The target is a predicted transcriptional regulator from Eubacteriales, possibly a single domain of it: MTLGSFLKTDRENKCLTQEEYSNAIGISRSTLASLETGNRMPSKSNAKKLVEYFKKPLSELIGEEKISRLSSLETTNLLIDSLIDKGQITNENIDDKVKSLIWESLTLEIQLKLKIKNNTK

The starting binder is a 91-residue minibinder: SPETPLQFFIRVLRTMIRILALFIEILGGKLSPETLQRLKNLKEDLTELYEEDEEEVETGNIKETPEEIEDENVFVVHYFQNTFQNAIRSL

In silico complex, binder last:
Amino acid sequence: MTLGSFLKTDRENKCLTQEEYSNAIGISRSTLASLETGNRMPSKSNAKKLVEYFKKPLSELIGEEKISRLSSLETTNLLIDSLIDKGQITNENIDDKVKSLIWESLTLEIQLKLKIKNNTK
Amino acid sequence: SPETPLQFFIRVLRTMIRILALFIEILGGKLSPETLQRLKNLKEDLTELYEEDEEEVETGNIKETPEEIEDENVFVVHYFQNTFQNAIRSL
Repeated sequence: MTLGSFLKTDRENKCLTQEEYSNAIGISRSTLASLETGNRMPSKSNAKKLVEYFKKPLSELIGEEKISRLSSLETTNLLIDSLIDKGQITNENIDDKVKSLIWESLTLEIQLKLKIKNNTK
Repeated sequence: SPETPLQFFIRVLRTMIRILALFIEILGGKLSPETLQRLKNLKEDLTELYEEDEEEVETGNIKETPEEIEDENVFVVHYFQNTFQNAIRSL
């Protein structure tokens, strides 16, 4: 079950409008609408308001999601593939902007991987 | 003192924004108008969240339990997967 479907179901069960429900939670109506459609995740601030309102941890509100296996560095690999496909990486040259892009993506995925390994202990 | 989950989230947001900015600079002319607009919209959405959450760090100082810390770090990973990683998979 997604967070959006949970919010919409709970609101409809309580017979509330989006305006009334968002006011009760303490988020904007436009934020609630976006969350209910599943188009985006809540900000950190709005996630805290949801936890306080429902008295449930974030993991329960977001549903059971498997922690991604980060061994493949999937995002960095996909970016590299796109760069190769568009001719920005060749055997002879990788310019400094492309190196910076790859480095930023690689370090981000490594940092997320470290957070997962520390949490699984 | 160690980095809090909110500080980590802000750093992840900043990094994602920087990656998108570089990607658009390098490949923007070679992407379809629809793809380019989707990446620009994502960058704008992440920028808005970054600004909102950075303001909260400056004003907040609430201690978190170890359970809350772990839960919030998992949220950051899920956020990355459901926004940024999905956008990159759709290229």

The site is mostly helical. The binder's first helix lies along the target's Leu101, Glu104 and Leu108, its second passes Ser43 and Ser45, and its third reaches Met41, Leu58, Thr75 and Leu112. All structures here are models, so every effect on binding is a prediction. Each change is made to the template, the best binder so far.

What does Asp71Met do to a residue that hydrogen-bonds to the target's Ser59 and the Leu58 backbone?

Prediction: The design ranks about level with the template. Methionine rests against the target's Ala47, Lys48 and Leu58, perhaps making up for the lost bonds with nonpolar contact.

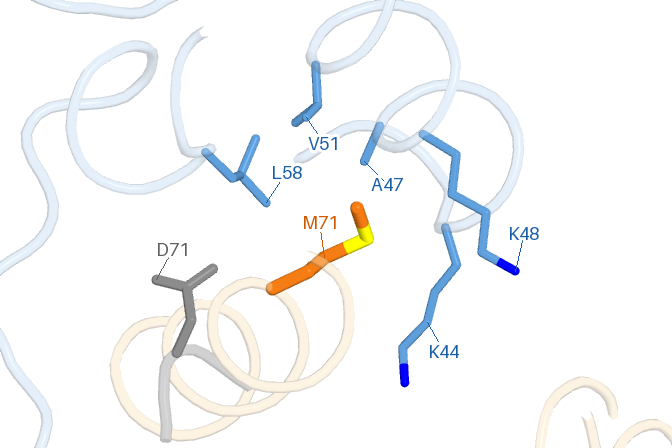
Asp71Met near Ala47, Lys48 and Leu58, with the old binder laid onto the new pose, the old side chain gray, the new orange and target residues blue. Here and below, any dashes link polar atoms that lie close in one sampled model; only those that persist from model to model count as bonds in the text.

Glu56 lies against the target's Ser45. How does the shorter Glu56Asp fare?

Prediction: Binding is expected to hold steady. Aspartate keeps the charge and hydrogen-bonds to Ser45, so either acid seems to serve.

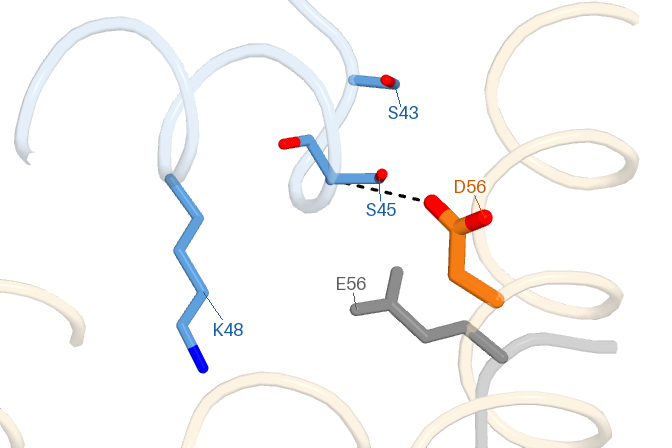
Glu56Asp with the target's Ser43, Ser45 and Lys48.

What about Val12Pro, in the first helix, where valine touches the target's Leu108?

Prediction: The rank hardly moves. Although proline often disrupts helices, here it meets the target's Gln111, Leu112 and Lys115, possibly offsetting a lost bond from binder Arg11 to Gln111.

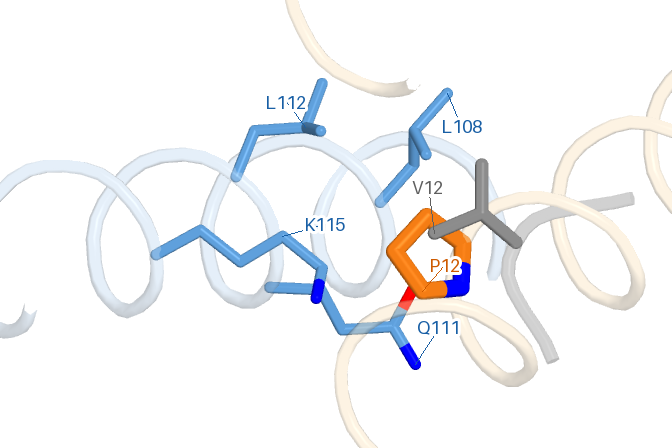
Val12Pro with the target's Leu108, Gln111, Leu112 and Lys115.

Phe9 grazes the target's Lys44, and Glu48 its Arg40. What follows from Phe9Trp with Glu48Phe?

Prediction: Together they leave modelled binding much as it was. Tryptophan leans on Lys44 while Phe48 finds no lasting partner, so the added bulk probably buries little.

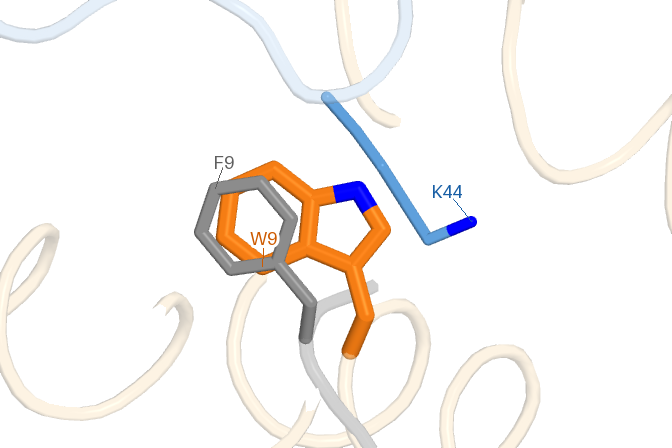
Phe9Trp beside the target's Lys44.

Glu52 touches the target's Ser43. What happens with Glu52Leu?

Prediction: This design ranks alongside the template. Leucine makes no stable contact, suggesting that the original one matters little.

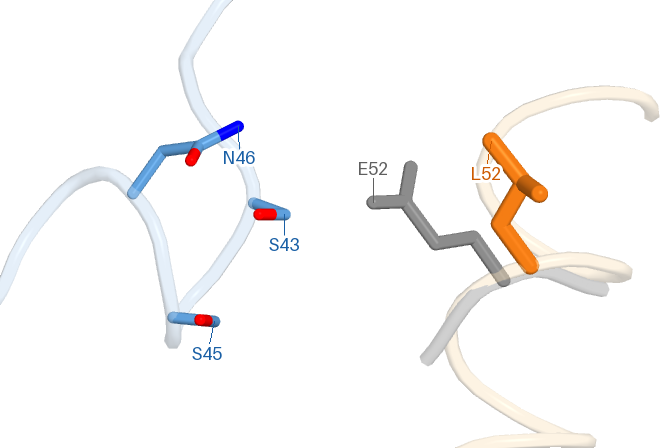
Glu52Leu with the target's Ser43, Ser45 and Asn46.

Ile88 sits against the target's Thr75, Leu78 and Leu79. What does Ile88Val do?

Prediction: No real shift in binding is expected. Valine, smaller but still branched and nonpolar, reaches the same residues.

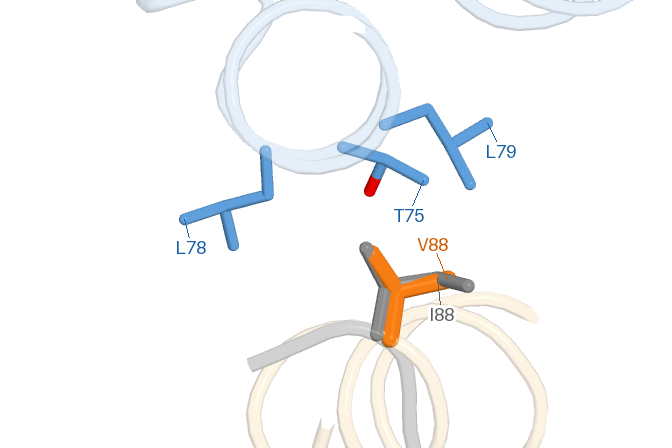
Ile88Val with the target's Thr75, Leu78 and Leu79.

How does Glu70Phe fare, replacing an acid that touches the target's Asn119?

Prediction: It ranks about the same. The ring settles among the target's Lys44, Ala47, Lys48, Val51 and Leu58, but binder Asp71 loses its bonds to the target backbone, which may cancel any gain.

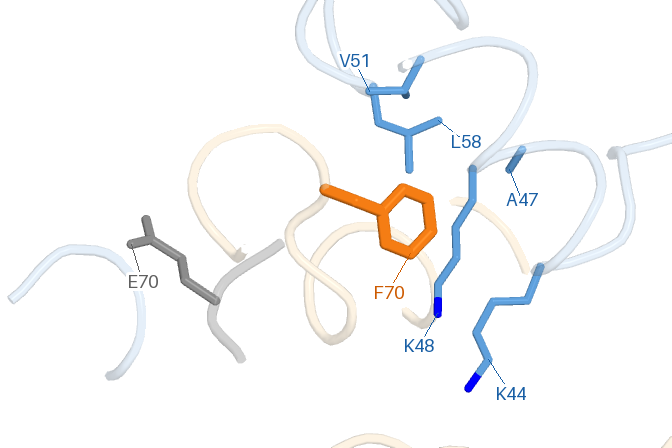
Glu70Phe near the target's Lys44, Ala47, Val51 and Leu58, with the old binder laid onto the new pose.

Leu49 also meets the target's Ser43. What comes of Leu49Phe?

Prediction: The design is expected to bind about as well. Phenylalanine still touches Ser43, whose small polar side chain presumably offers a ring little.

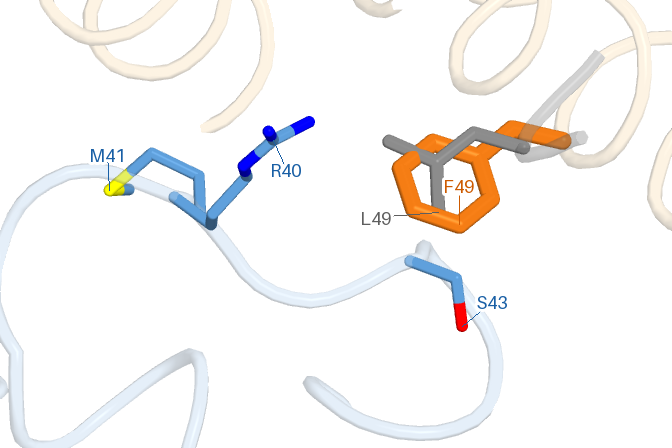
Leu49Phe with the target's Arg40, Met41 and Ser43.

Asp53 skims the target's Ser43, Lys44 and Ser45. What does lengthening it with Asp53Glu do?

Prediction: The rank stays roughly put. Despite its reach, glutamate only brushes Ser43 and Lys44.

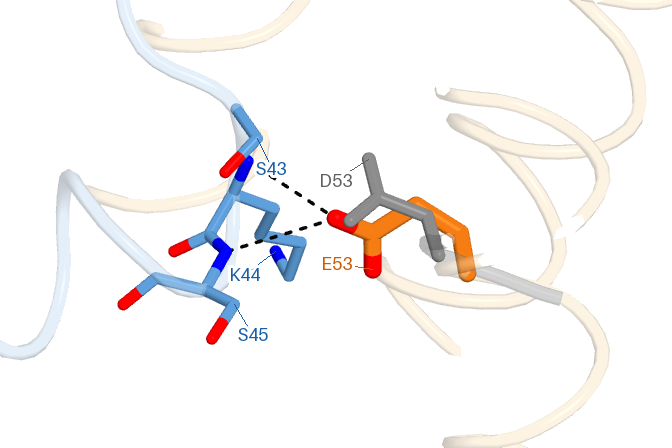
Asp53Glu with the target's Ser43, Lys44 and Ser45.

The binder's loop residue Glu64 grazes the target's Lys48, and Phe84 rests on its Thr75. What of Glu64Asp with Phe84Met?

Prediction: Modelled binding is essentially unchanged, leaving the starting binder as the template. Asp64 forms a salt bridge with the target's Lys44 while Met84 nearly loses Thr75, so the effects may cancel.

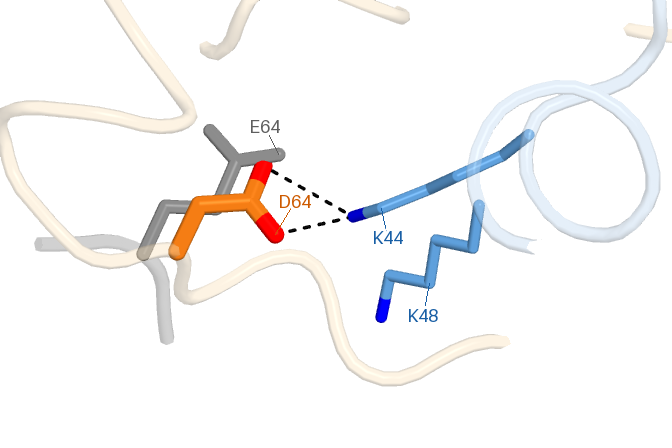
Glu64Asp with the target's Lys44 and Lys48.

Thr15 touches the target's Leu108, and Glu25 lies against its Lys97 in a salt bridge. How do Thr15Arg and Glu25Asp fare together?

Prediction: The pair is predicted to improve binding, and both changes enter the template. Arg15 forms a salt bridge with the target's Glu104, hydrogen-bonds to Gln111 and lies across Thr107 and Leu108. Asp25 keeps the Lys97 bridge. Arginine's long stem and charged tip plausibly suit this mixed surface, though neither change is tested alone.

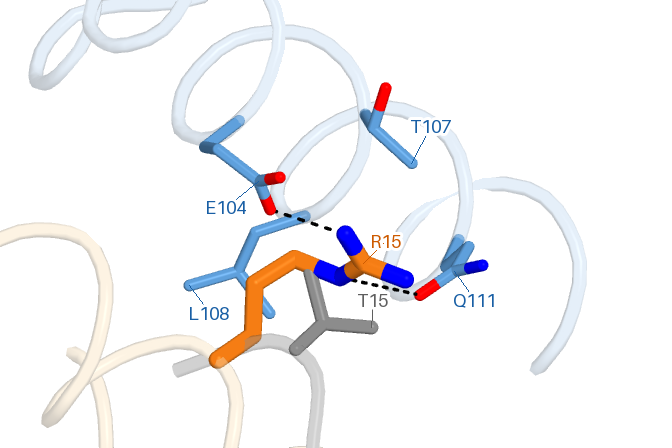
Thr15Arg with the target's Glu104, Thr107, Leu108 and Gln111.

Phe75 nestles among the target's Leu3, Met41, Leu58, Ser59 and Ile62. What does the hydroxyl of Phe75Tyr do?

Prediction: The design ranks lower. Tyrosine hydrogen-bonds to the target backbone at Pro42 and Lys44 but leaves Leu3, Ser59 and Ile62. Satisfying the hydroxyl may draw the ring out of its largely nonpolar pocket.

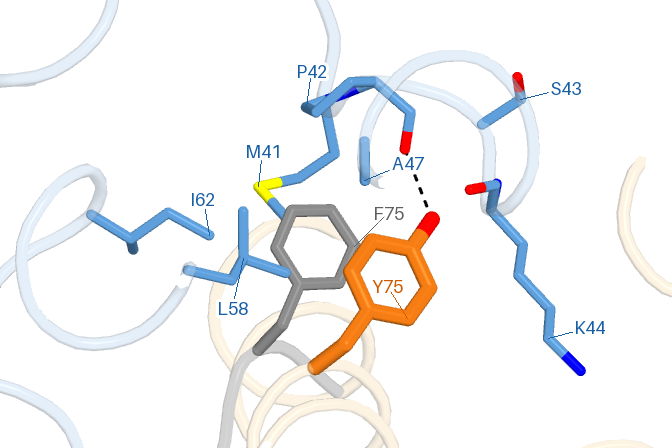
Phe75Tyr with the target's Met41, Pro42, Lys44, Leu58 and Ile62.

Gln85 hydrogen-bonds to the target's Thr75. What happens when Gln85Gly removes the side chain?

Prediction: Little difference in binding is expected, and the template stays. Glycine scarcely reaches Thr75, so that bond appears dispensable.

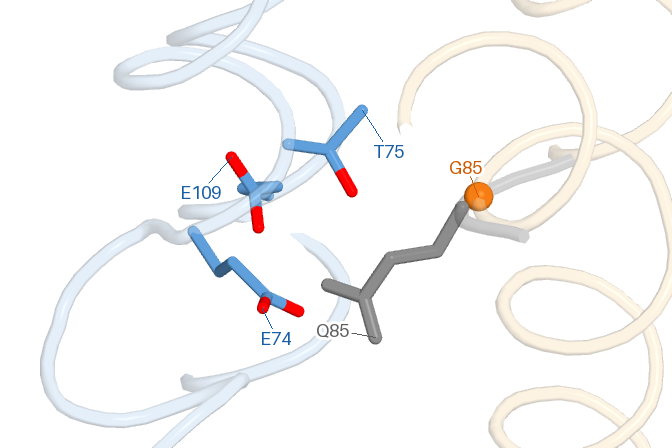
Gln85Gly with the target's Glu74, Thr75 and Glu109.

Glu72 touches the target's Met41, and Val74 its Ser59 and Ile67. What follows from Glu72Asn with Val74Lys?

Prediction: A weaker binder is expected. Both positions keep their partners, and Lys74 adds a salt bridge to the target's Glu64, though contacts with its Asn39 and Lys48 disappear elsewhere. The local contacts do not explain the drop.

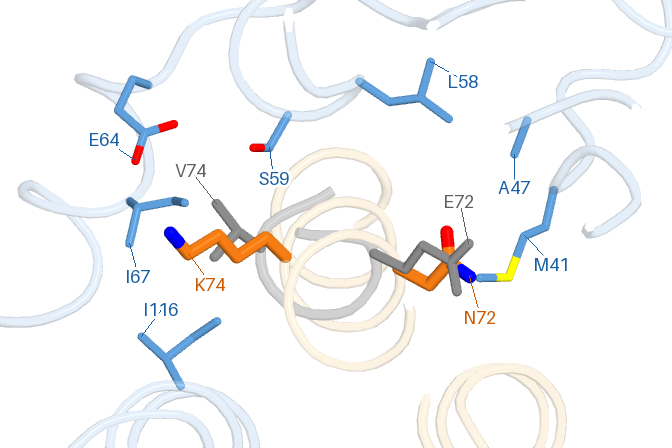
Val74Lys and Glu72Asn with the target's Met41, Ser59, Glu64 and Ile67.

Phe9 now rests on the target's Met41, and Phe80 on its Thr75, Leu108 and Leu112. What about Phe9Leu with Phe80Gln?

Prediction: The design ranks far lower, and its placement on the target is too uncertain to read contacts from. Putting a polar amide beside the target's leucines is a plausible cause, but losing the ring at position 9 could also contribute.

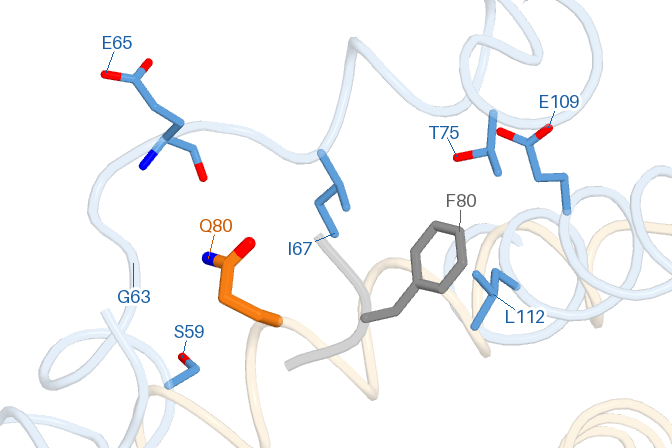
Phe80Gln near the target's Thr75, Glu109 and Leu112, with the variant laid onto the earlier design's pose.

Ile19 contacts the target's Leu101, Glu104, Ser105 and Leu108, and Phe23 its Leu79, Ser82 and Leu101. How do Ile19Leu and Phe23Leu fare?

Prediction: These changes are predicted to impair binding and are not kept. Leu19 retains only Glu104 and Ser105, and Leu23 just skims Leu79 and Leu101. Both remain nonpolar, so shape and size probably matter, though their separate effects are unknown.

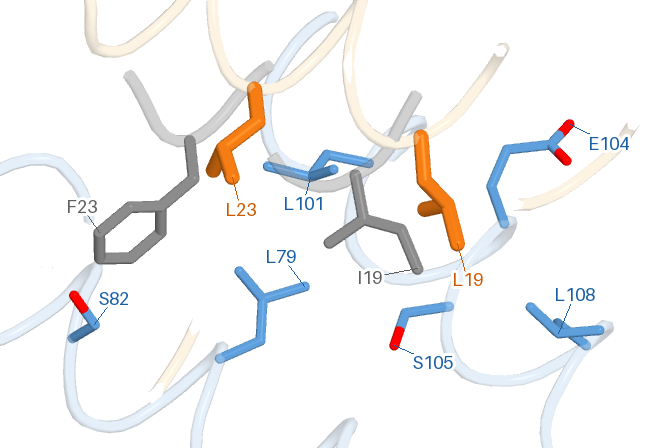
Ile19Leu and Phe23Leu with the target's Leu79, Leu101, Glu104 and Leu108.

Gln81 lightly brushes the target's Ile67, Arg69 and Leu70. What does Gln81Phe do?

Prediction: The design ranks higher and becomes the template. The ring fits against the target's Leu70, Thr75, Leu108, Glu109 and Leu112, likely covering nonpolar surface that glutamine leaves unused. The pose also shifts, and binder Arg38 gains hydrogen bonds to the target's Asn39 and Thr37 backbone, so the benefit may not be wholly local.

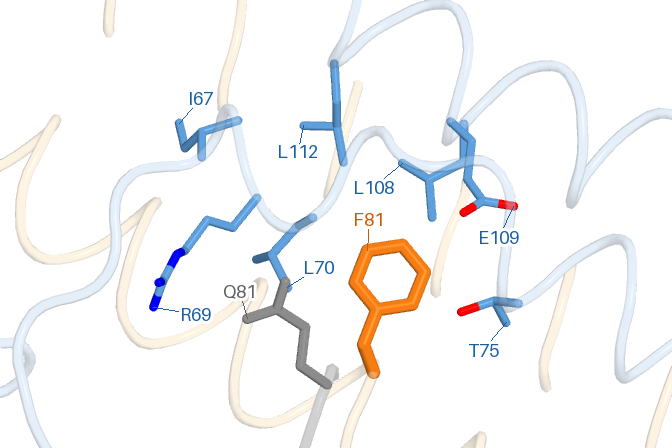
Gln81Phe with the target's Leu70, Thr75, Leu108, Glu109 and Leu112.

The best design carries Thr15Arg, Glu25Asp and Gln81Phe, ranks far higher than the start, and has a confidently modelled interface: SPETPLQFFIRVLRRMIRILALFIDILGGKLSPETLQRLKNLKEDLTELYEEDEEEVETGNIKETPEEIEDENVFVVHYFFNTFQNAIRSL

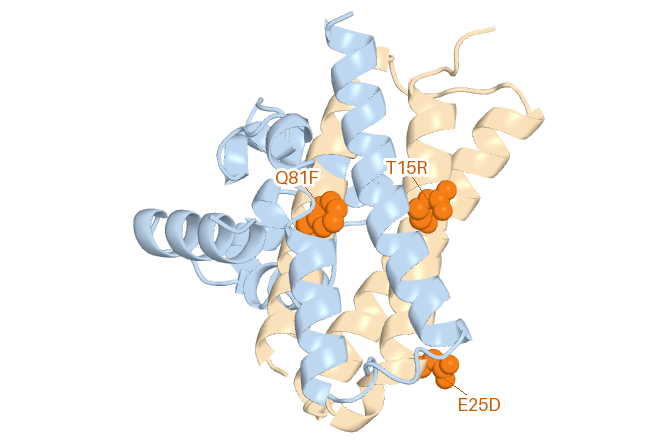
The final complex, with the target pale blue, the binder pale orange and side chains that differ from the start as orange spheres.

What, then, does this target want? The predictions favor well-fitted nonpolar side chains on the binder's first and third helices. Phenylalanine suits position 75, by the target's Leu58 and Ile62, and position 81, by its Leu70, Leu108 and Leu112. Evidence from paired changes also supports keeping Phe80 with Phe9, and Ile19 with Phe23 over the target's leucines. Around this core they favor Arg15, facing the target's Glu104 and Gln111, together with Asp25, facing its Lys97.

The changes tried in the second helix and at positions 85 and 88 make little predicted difference. The models argue against a hydroxyl at 75, leucines at both 19 and 23, Gln80 with Leu9, and Asn72 with Lys74. They give no reason to add a hydrogen bond at the expense of a snug nonpolar fit.